# Substitutions in a minibinder against ribonuclease VapC

Target, ribonuclease VapC from Hyphomicrobiales: MIVLDTDVLSELMKPPALVSGAVVSWFARVRPEAAFTTTITVAEIRSGLAFMPDGRRKEEKTAMFERVLAAAFGPRILPFDLAAAASYASIVAARRREGLGGKPLDHLIAAIAQAAGMMVATRNLRDFSGCGVAVVDPWTD

Starting binder, 78 residues: RRERRRRERQVRKLLRYARQHYDDGEFDGFDDVDFDDLIDMAGNILAIWMAQQLPDDATDEEIKAKARKFLEFLAELQ

Backbone model:
């Protein structure tokens, strides 16, 4: 069971001519029922779409994203719930004790994955190290 | 390493055959949408999972048939 971070999911949503072959090959080895995302990633992608200029292209990309999200992930979109909130507190405290910073949204994703007992697929290994989750980099794995 | 390249090639062939079916006008569920726009956001994830159903030694005919099913699935999402 593996959680795709925002960079991984965004890469997979690129035009086929632009998507990394390494990421394609890696994702082709993940069974559909094992692939998860989070409401944090959904929020980031929706935010990016909301910043597009109003018009037909924005409407079409937004509608397609929502259809793909439902069809591809459906019940495998993990929320930031109370268990994840407890995991988040532990992650932030541990990183503070180590003098480590980081990106809050990445730590929210790590917290969701840790609470669910899942790995994280990410290219930002540094931001997820020490968060108590196993990580894999689809670009190099 | 050969397995990685084989799967990537199968996905590329599936998408190439899907474009051919689409350009040949075999599907009515896409209201004048350009194929590149159709598979933007949607295509790689769903195409990759469709390709996972192919055997490692899938023939071009098997990949072409899977590409039809891929387009049929996309039409149902409309």
């Amino acid at each position: 069971m593996i959680v795709l971070d925002t960079d991984v999911l965004s890469e997979l949503m690129k035009p086929p001519a632009l998507v990394s072959g390494a990421v394609v090959s890696w994702f082709a080895r993940v069974r559909p029922e094992a692939a998860f995302t989070t409401t944090i990633t959904v929020a980031e992608i929706r935010s990016g779409l909301a910043f597009m200029p109003d018009g037909r292209r924005k409407e079409e990309k937004t509608a397609m994203f929502e259809r793909v999200l439902a069809a591809a992930f459906g019940p495998r979109i993990l929320p930031f719930d109370l268990a994840a909130a407890a995991s988040y507190a532990s992650i932030v405290a541990a990183r503070r004790r180590e003098g480590l910073g980081g990106k809050p949204l990445d730590h929210l994703i790590a917290a969701i994955a840790q609470a669910a007992g899942m790995m994280v697929a990410t290219r930002n290994l540094r931001d997820f190290s020490g968060c108590g989750v196993a990580v894999v980099d689809p670009w190099t794995d | 390493r050969r397995e990685r390249r084989r799967r990537e090639r199968q996905v590329r062939k599936l998408l190439r055959y899907a474009r051919q079916h689409y350009d040949d006008g075999e599907f009515d569920g896409f209201d004048d949408v350009d194929f590149d726009d159709l598979i933007d956001m949607a295509g790689n994830i769903l195409a990759i999972w469709m390709a996972q159903q192919l055997p490692d030694d899938a023939t071009d005919e098997e990949i072409k048939a899977k590409a039809r099913k891929f387009l049929e699935f996309l039409a149902e999402l409309q």

The site is largely helical and nonpolar, spanning target L12 to P16, V19 to P32 and M64 to F73, with charged E60 and K61 alongside. All structures and outcomes here come from computational predictions, not binding measurements. Each candidate is compared with the baseline, the best design so far, and substitutions are always in the binder.

## Candidate 1

The substitutions are M to L at position 41, L to M at 46 and Q to S at 52. M41 contacts target M13, L49, K61, M64 and F65; L46 grazes target A72; Q52 hydrogen-bonds to the target backbone at F27, A28 and V30.

The candidate scores far below the baseline, with no reliable pose. Serine may be too short to replace glutamine's bonds.

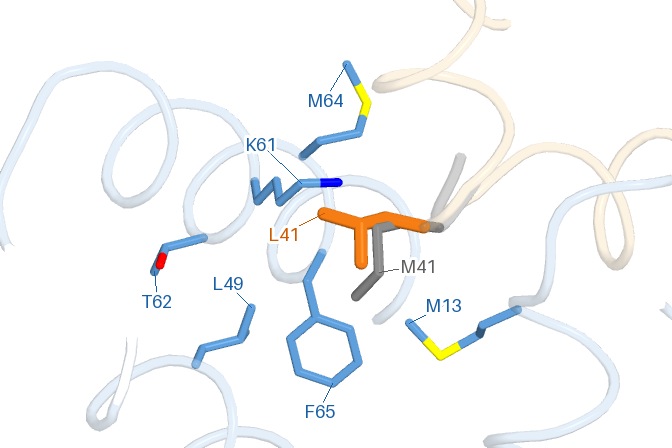
M to L at position 41 (old side chain gray, new orange) with target residues (blue) including M13, K61 and M64. Each close-up shows one of several predicted models, with close polar atoms joined by dashes; the text follows the consensus of the predictions, so the two can differ.

## Candidate 2

Helix 3 takes N to S at position 44 and W to Q at 49. N44 hydrogen-bonds to the backbone of target L12 and K14; W49 rests against target F27, P32 and A72.

The pair comes out ahead in the prediction and becomes the baseline. S44 forms backbone-to-backbone bonds with target L12 and K14, and Q49 bonds to the backbone of target A72. Binder I45 gains contacts, while M41 loses target M13 and K61. Smaller side chains may let helix 3 sit closer.

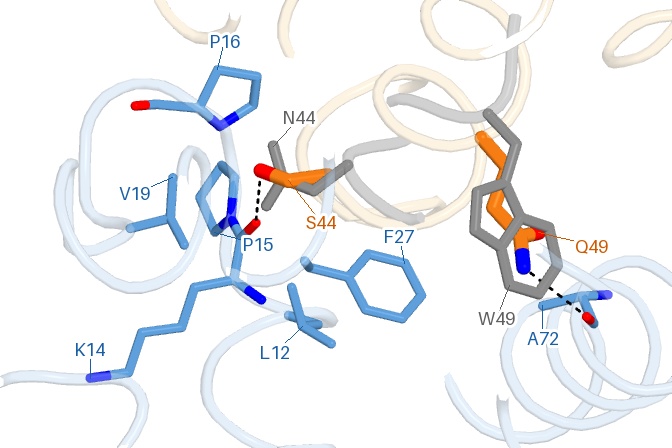
N to S at position 44 and W to Q at 49, with target L12, K14, F27 and A72.

## Candidate 3

D to E at position 40 accompanies L to V at 77. D40 touches target P15 and forms a salt bridge with R57; L77 meets target R67.

The predicted loss is large. E40 adds a salt bridge to target K61 and V77 contacts target A63, M64 and R67, so the new contacts do not explain it.

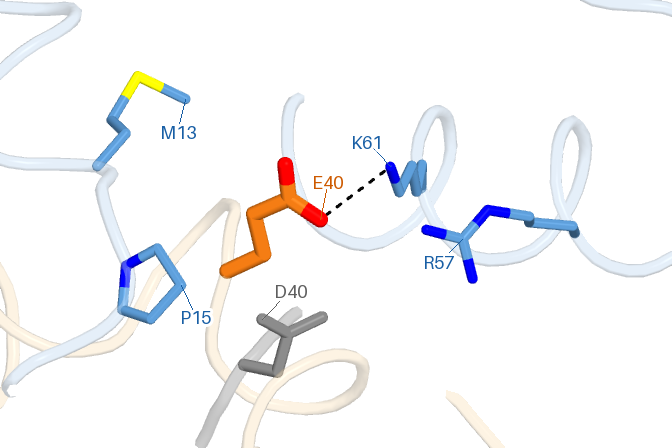
D to E at position 40, with target P15, R57 and K61.

## Candidate 4

I to E at position 48 joins Q to G at 49. I48 lies against target V24, F27 and A28, and Q49 against target F27 and A72.

This is expected to be a much weaker binder, and its placement is uncertain. Burying a charge on a nonpolar patch is probably costly, and glycine may loosen the helix.

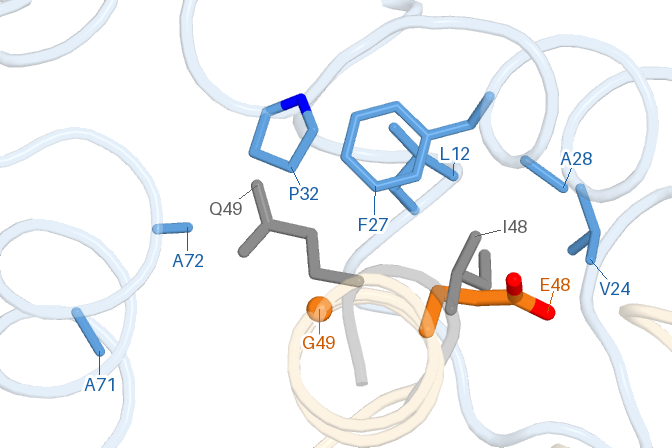
I to E at position 48 and Q to G at 49, with target V24, F27 and A72.

## Candidate 5

The substitutions are S to A at position 44, A to L at 51 and Q to L at 78. S44 bonds to target L12 and K14, A51 has no stable contact, and Q78 brushes target M64 and R67.

A predicted gain carries all three forward. A44 keeps the backbone-to-backbone bonds and adds target P16, while neither leucine makes firm contact. A methyl group may suit this nonpolar spot better than a hydroxyl.

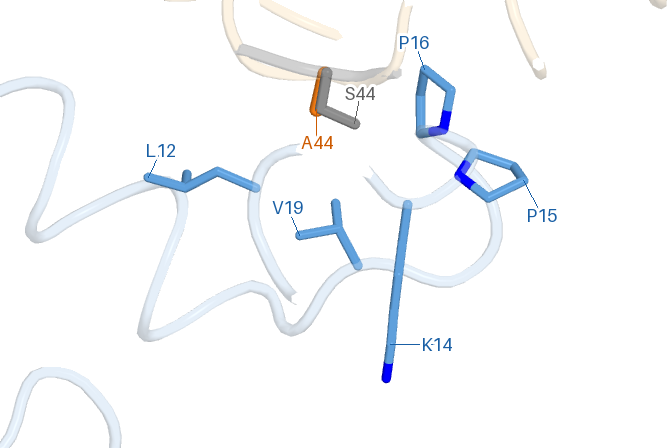
S to A at position 44, with target L12, K14 and P16.

## Candidate 6

D to G at position 32 comes with F to V at 73. Loop residue D32 has no consistent target partner; binder F73 touches target A71.

The candidate scores above the baseline and replaces it. Neither new residue holds a target contact, but binder Q52 trades some hydrogen bonds for packing against target F27 and V30. The benefit may be indirect.

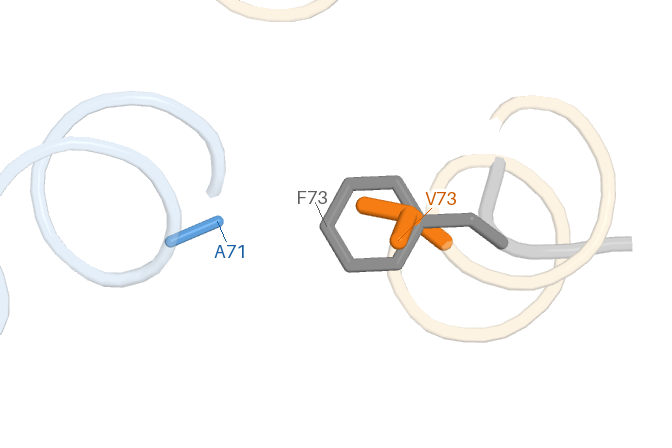
F to V at position 73, with target A71.

## Candidate 7

G to M at position 43 is paired with I to V at 48. G43 skims target L12 to P16; I48 covers target V24, F27 and A28.

The design falls far behind in the prediction and lacks a dependable pose. Methionine may crowd the close backbone approach, while valine offers less nonpolar surface.

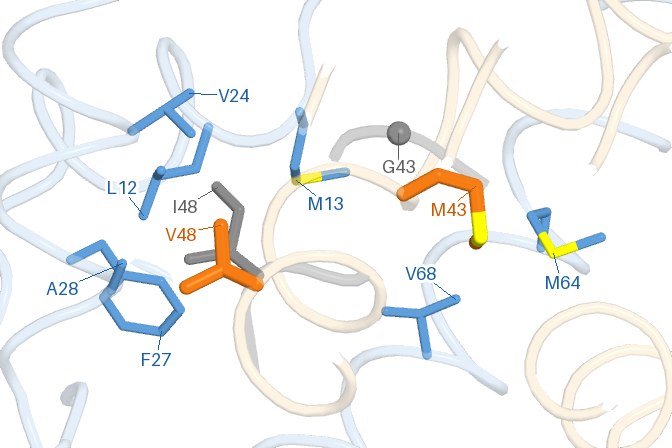
G to M at position 43 and I to V at 48, with target M13, V24 and F27.

## Candidate 8

The substitutions are I to L at position 39 and K to Q at 66. I39 touches target P16; K66 has no lasting target contact.

The prediction is essentially unchanged, and the baseline stays. L39 only grazes target P16, suggesting some latitude in this contact.

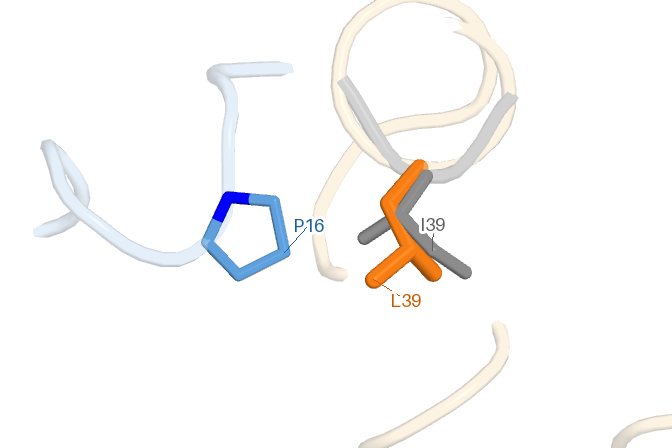
I to L at position 39, with target P16.

## Candidate 9

I to L at position 39 and K to Q at 66 return alongside E to Q at 62. Of the old residues, only I39 steadily meets the target, at P16.

The candidate scores about level and is not kept. Neither glutamine engages the target, so these helix 4 charges seem to matter little.

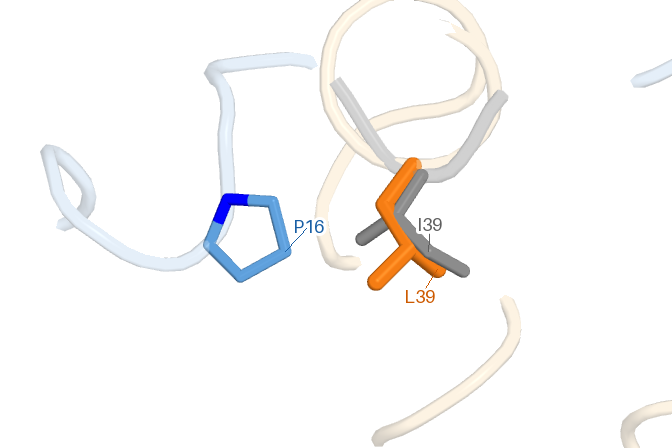
I to L at position 39, beside target P16.

## Candidate 10

This candidate combines A to S at position 44, M to Y at 50 and L to A at 51. A44 nestles against target P16 and V19, M50 has no stable contact, and L51 brushes target A28.

It comes out behind in the prediction. S44 adds a bond to target K14 but loses P16, again hinting that packing matters more here, though the other substitutions may contribute.

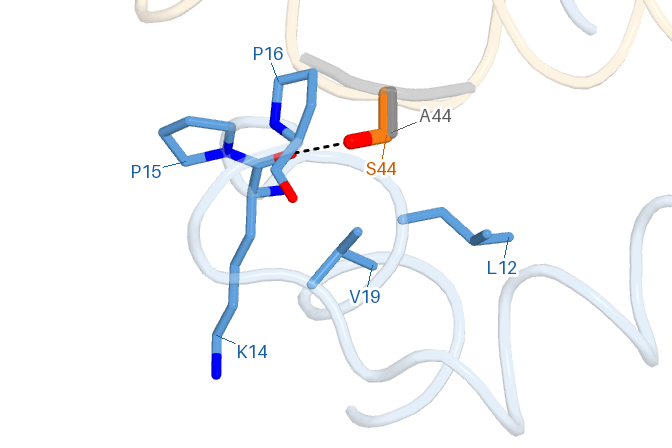
A to S at position 44, with target K14, P16 and V19.

## Candidate 11

L to M at position 51 accompanies Q to I at 52. L51 grazes target A28; Q52 bonds to the backbone of target F27 and touches A28, V30 and P32.

A large predicted loss follows, without a trustworthy pose. Isoleucine's side chain cannot hydrogen-bond, which may be part of the cost.

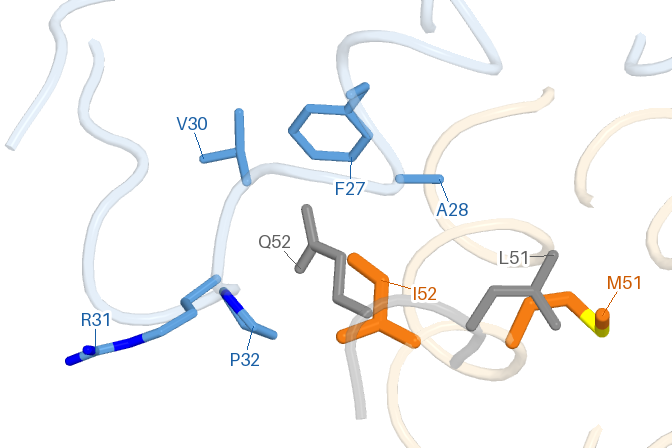
L to M at position 51 and Q to I at 52, with target F27, A28 and V30.

## Candidate 12

The substitutions are E to H at position 8, M to S at 41 and G to I at 43. E8 touches target G21, M41 lies along target E60, K61 and M64, and G43 skims target L12 to P16.

The design scores far below the baseline. H8 retains its contact and I43 reaches target M13, M64 and V68, but S41 only brushes target M64. Lost methionine packing and bulk at 43 are plausible causes.

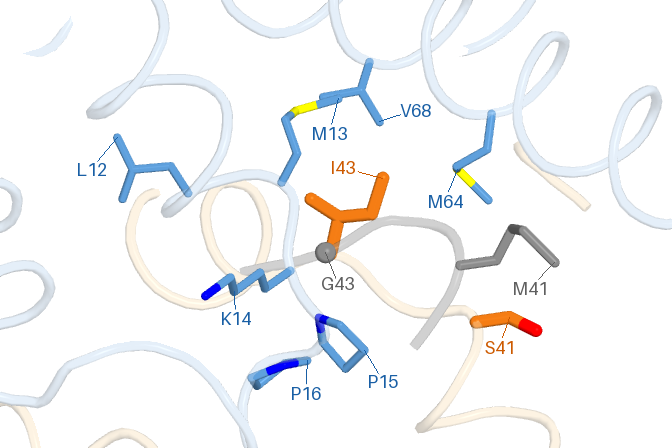
M to S at position 41 and G to I at 43, with target M13, M64 and V68.

## Candidate 13

H to A at position 21 joins A to S at 44. H21 has no regular target partner; A44 bonds through its backbone to target L12 and K14.

Much weaker binding is expected. S44 makes only glancing contact, and binder I45 loses its bond to target L12. Serine keeps its bonds in earlier candidates, so replacing H21 may contribute indirectly.

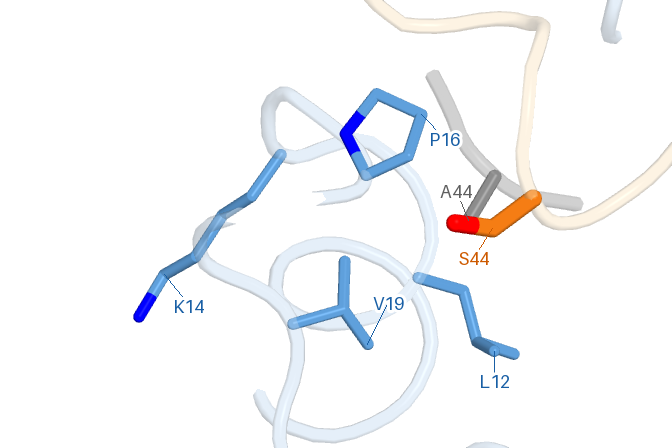
A to S at position 44, with target L12, K14 and V19.

## Candidate 14

This candidate carries L to A at position 15, M to A at 41 and A to N at 44. L15 and A44 both touch target P16; M41 meets target E60, K61 and M64.

It scores far lower and cannot be placed reliably. The alanines probably remove useful packing, and asparagine may be too large for the close fit.

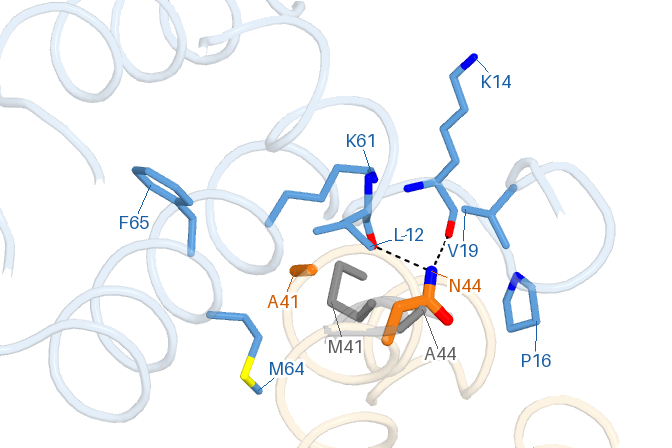
M to A at position 41 and A to N at 44, with target P16, K61 and M64.

## Candidate 15

I to L at position 39 comes with F to Y at 70. I39 contacts target P16; F70 has no persistent target contact.

The prediction is roughly a tie, leaving the baseline in place. L39 preserves the proline contact and Y70 gains none, consistent with conservative substitutions.

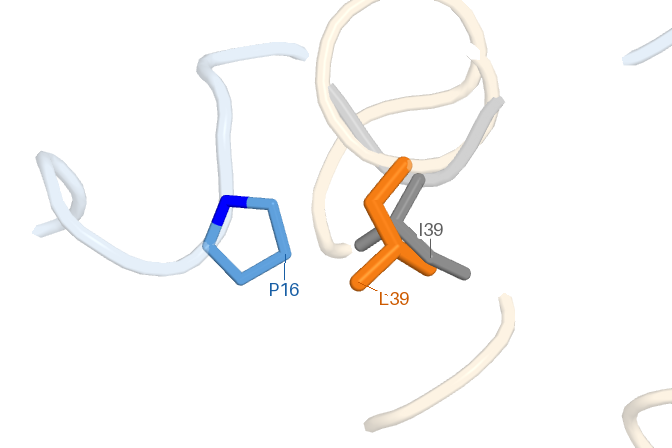
I to L at position 39, near target P16.

## Candidate 16

The substitutions are V to I at position 11 and M to Y at 41. V11 touches target V24; M41 rests on target E60, K61 and M64.

The result is a predicted loss. Both new residues keep the same partners, but binder R7 and Q52 lose some packing, so added bulk may shift the binder.

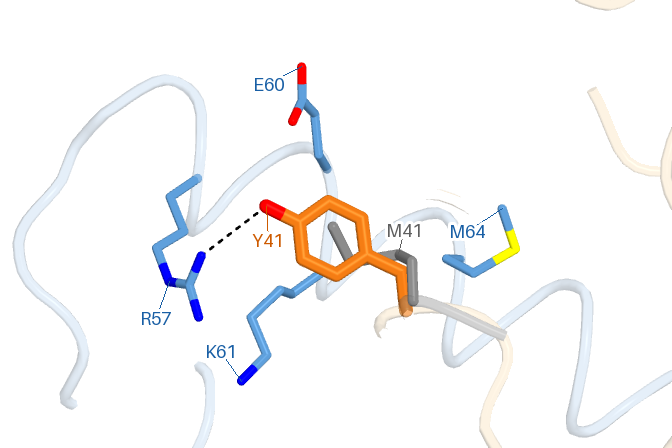
M to Y at position 41, with target E60, K61 and M64.

## Candidate 17

I to F at position 39 is combined with I to V at 48. I39 meets target P16; I48 spans target V24, F27 and A28.

The candidate scores below the baseline. F39 retains its contact, but V48 misses target V24 and binder A44 loses its backbone bonds. Valine may underfill the patch, although its effect is not isolated.

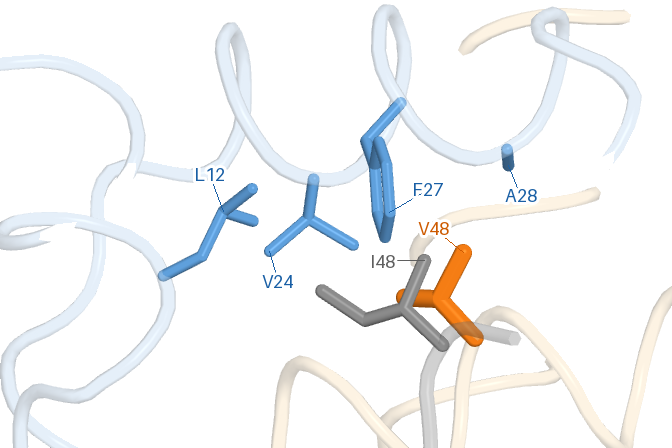
I to V at position 48, with target V24, F27 and A28.

## Candidate 18

G to W at position 43 accompanies Q to L at 49. G43 lightly touches target L12 to P16; Q49 contacts target F27 and bonds to the backbone of A72.

The pair comes out far behind in the prediction, with no well-defined pose. Tryptophan probably crowds the loop, and leucine cannot supply glutamine's hydrogen bond.

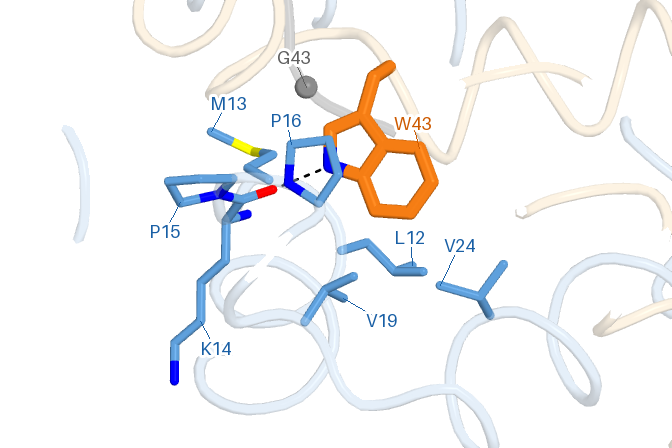
G to W at position 43 and Q to L at 49 are made together; shown is position 43 with target L12, M13 and P16.

## The resulting design

Candidate 6 is the best overall, scoring far above the start with a confidently predicted interface. It carries G32, A44, Q49, L51, V73 and L78.

Final sequence: RRERRRRERQVRKLLRYARQHYDDGEFDGFDGVDFDDLIDMAGAILAIQMLQQLPDDATDEEIKAKARKFLEVLAELL

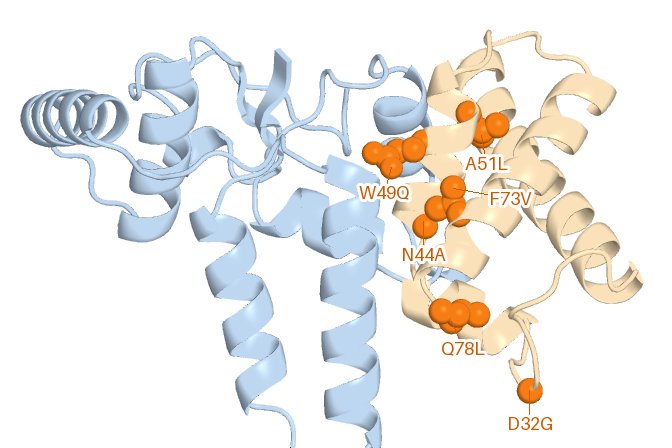
The final complex, with the target pale blue, the binder pale orange and side chains that differ from the start as orange spheres.

## What the predictions favor

Because substitutions always come in groups, preferences at single positions are inferences. Binder helix 3 carries the core of the interface. The predictions favor a small residue at 44, preferably alanine, whose backbone bonds to target L12 and K14. Isoleucines at 45 and 48 cover the nonpolar surface around target F27, and glutamines at 49 and 52 reach the target backbone at A72 and F27.

Nearby, they favor glycine at binder position 43 and flexible methionine at 41, while 39 accepts isoleucine or leucine. They disfavor bulk at 43, a charged or shorter side chain at 48, and replacement of M41 or either glutamine. An extra salt bridge or hydrogen bond does not ensure a predicted gain.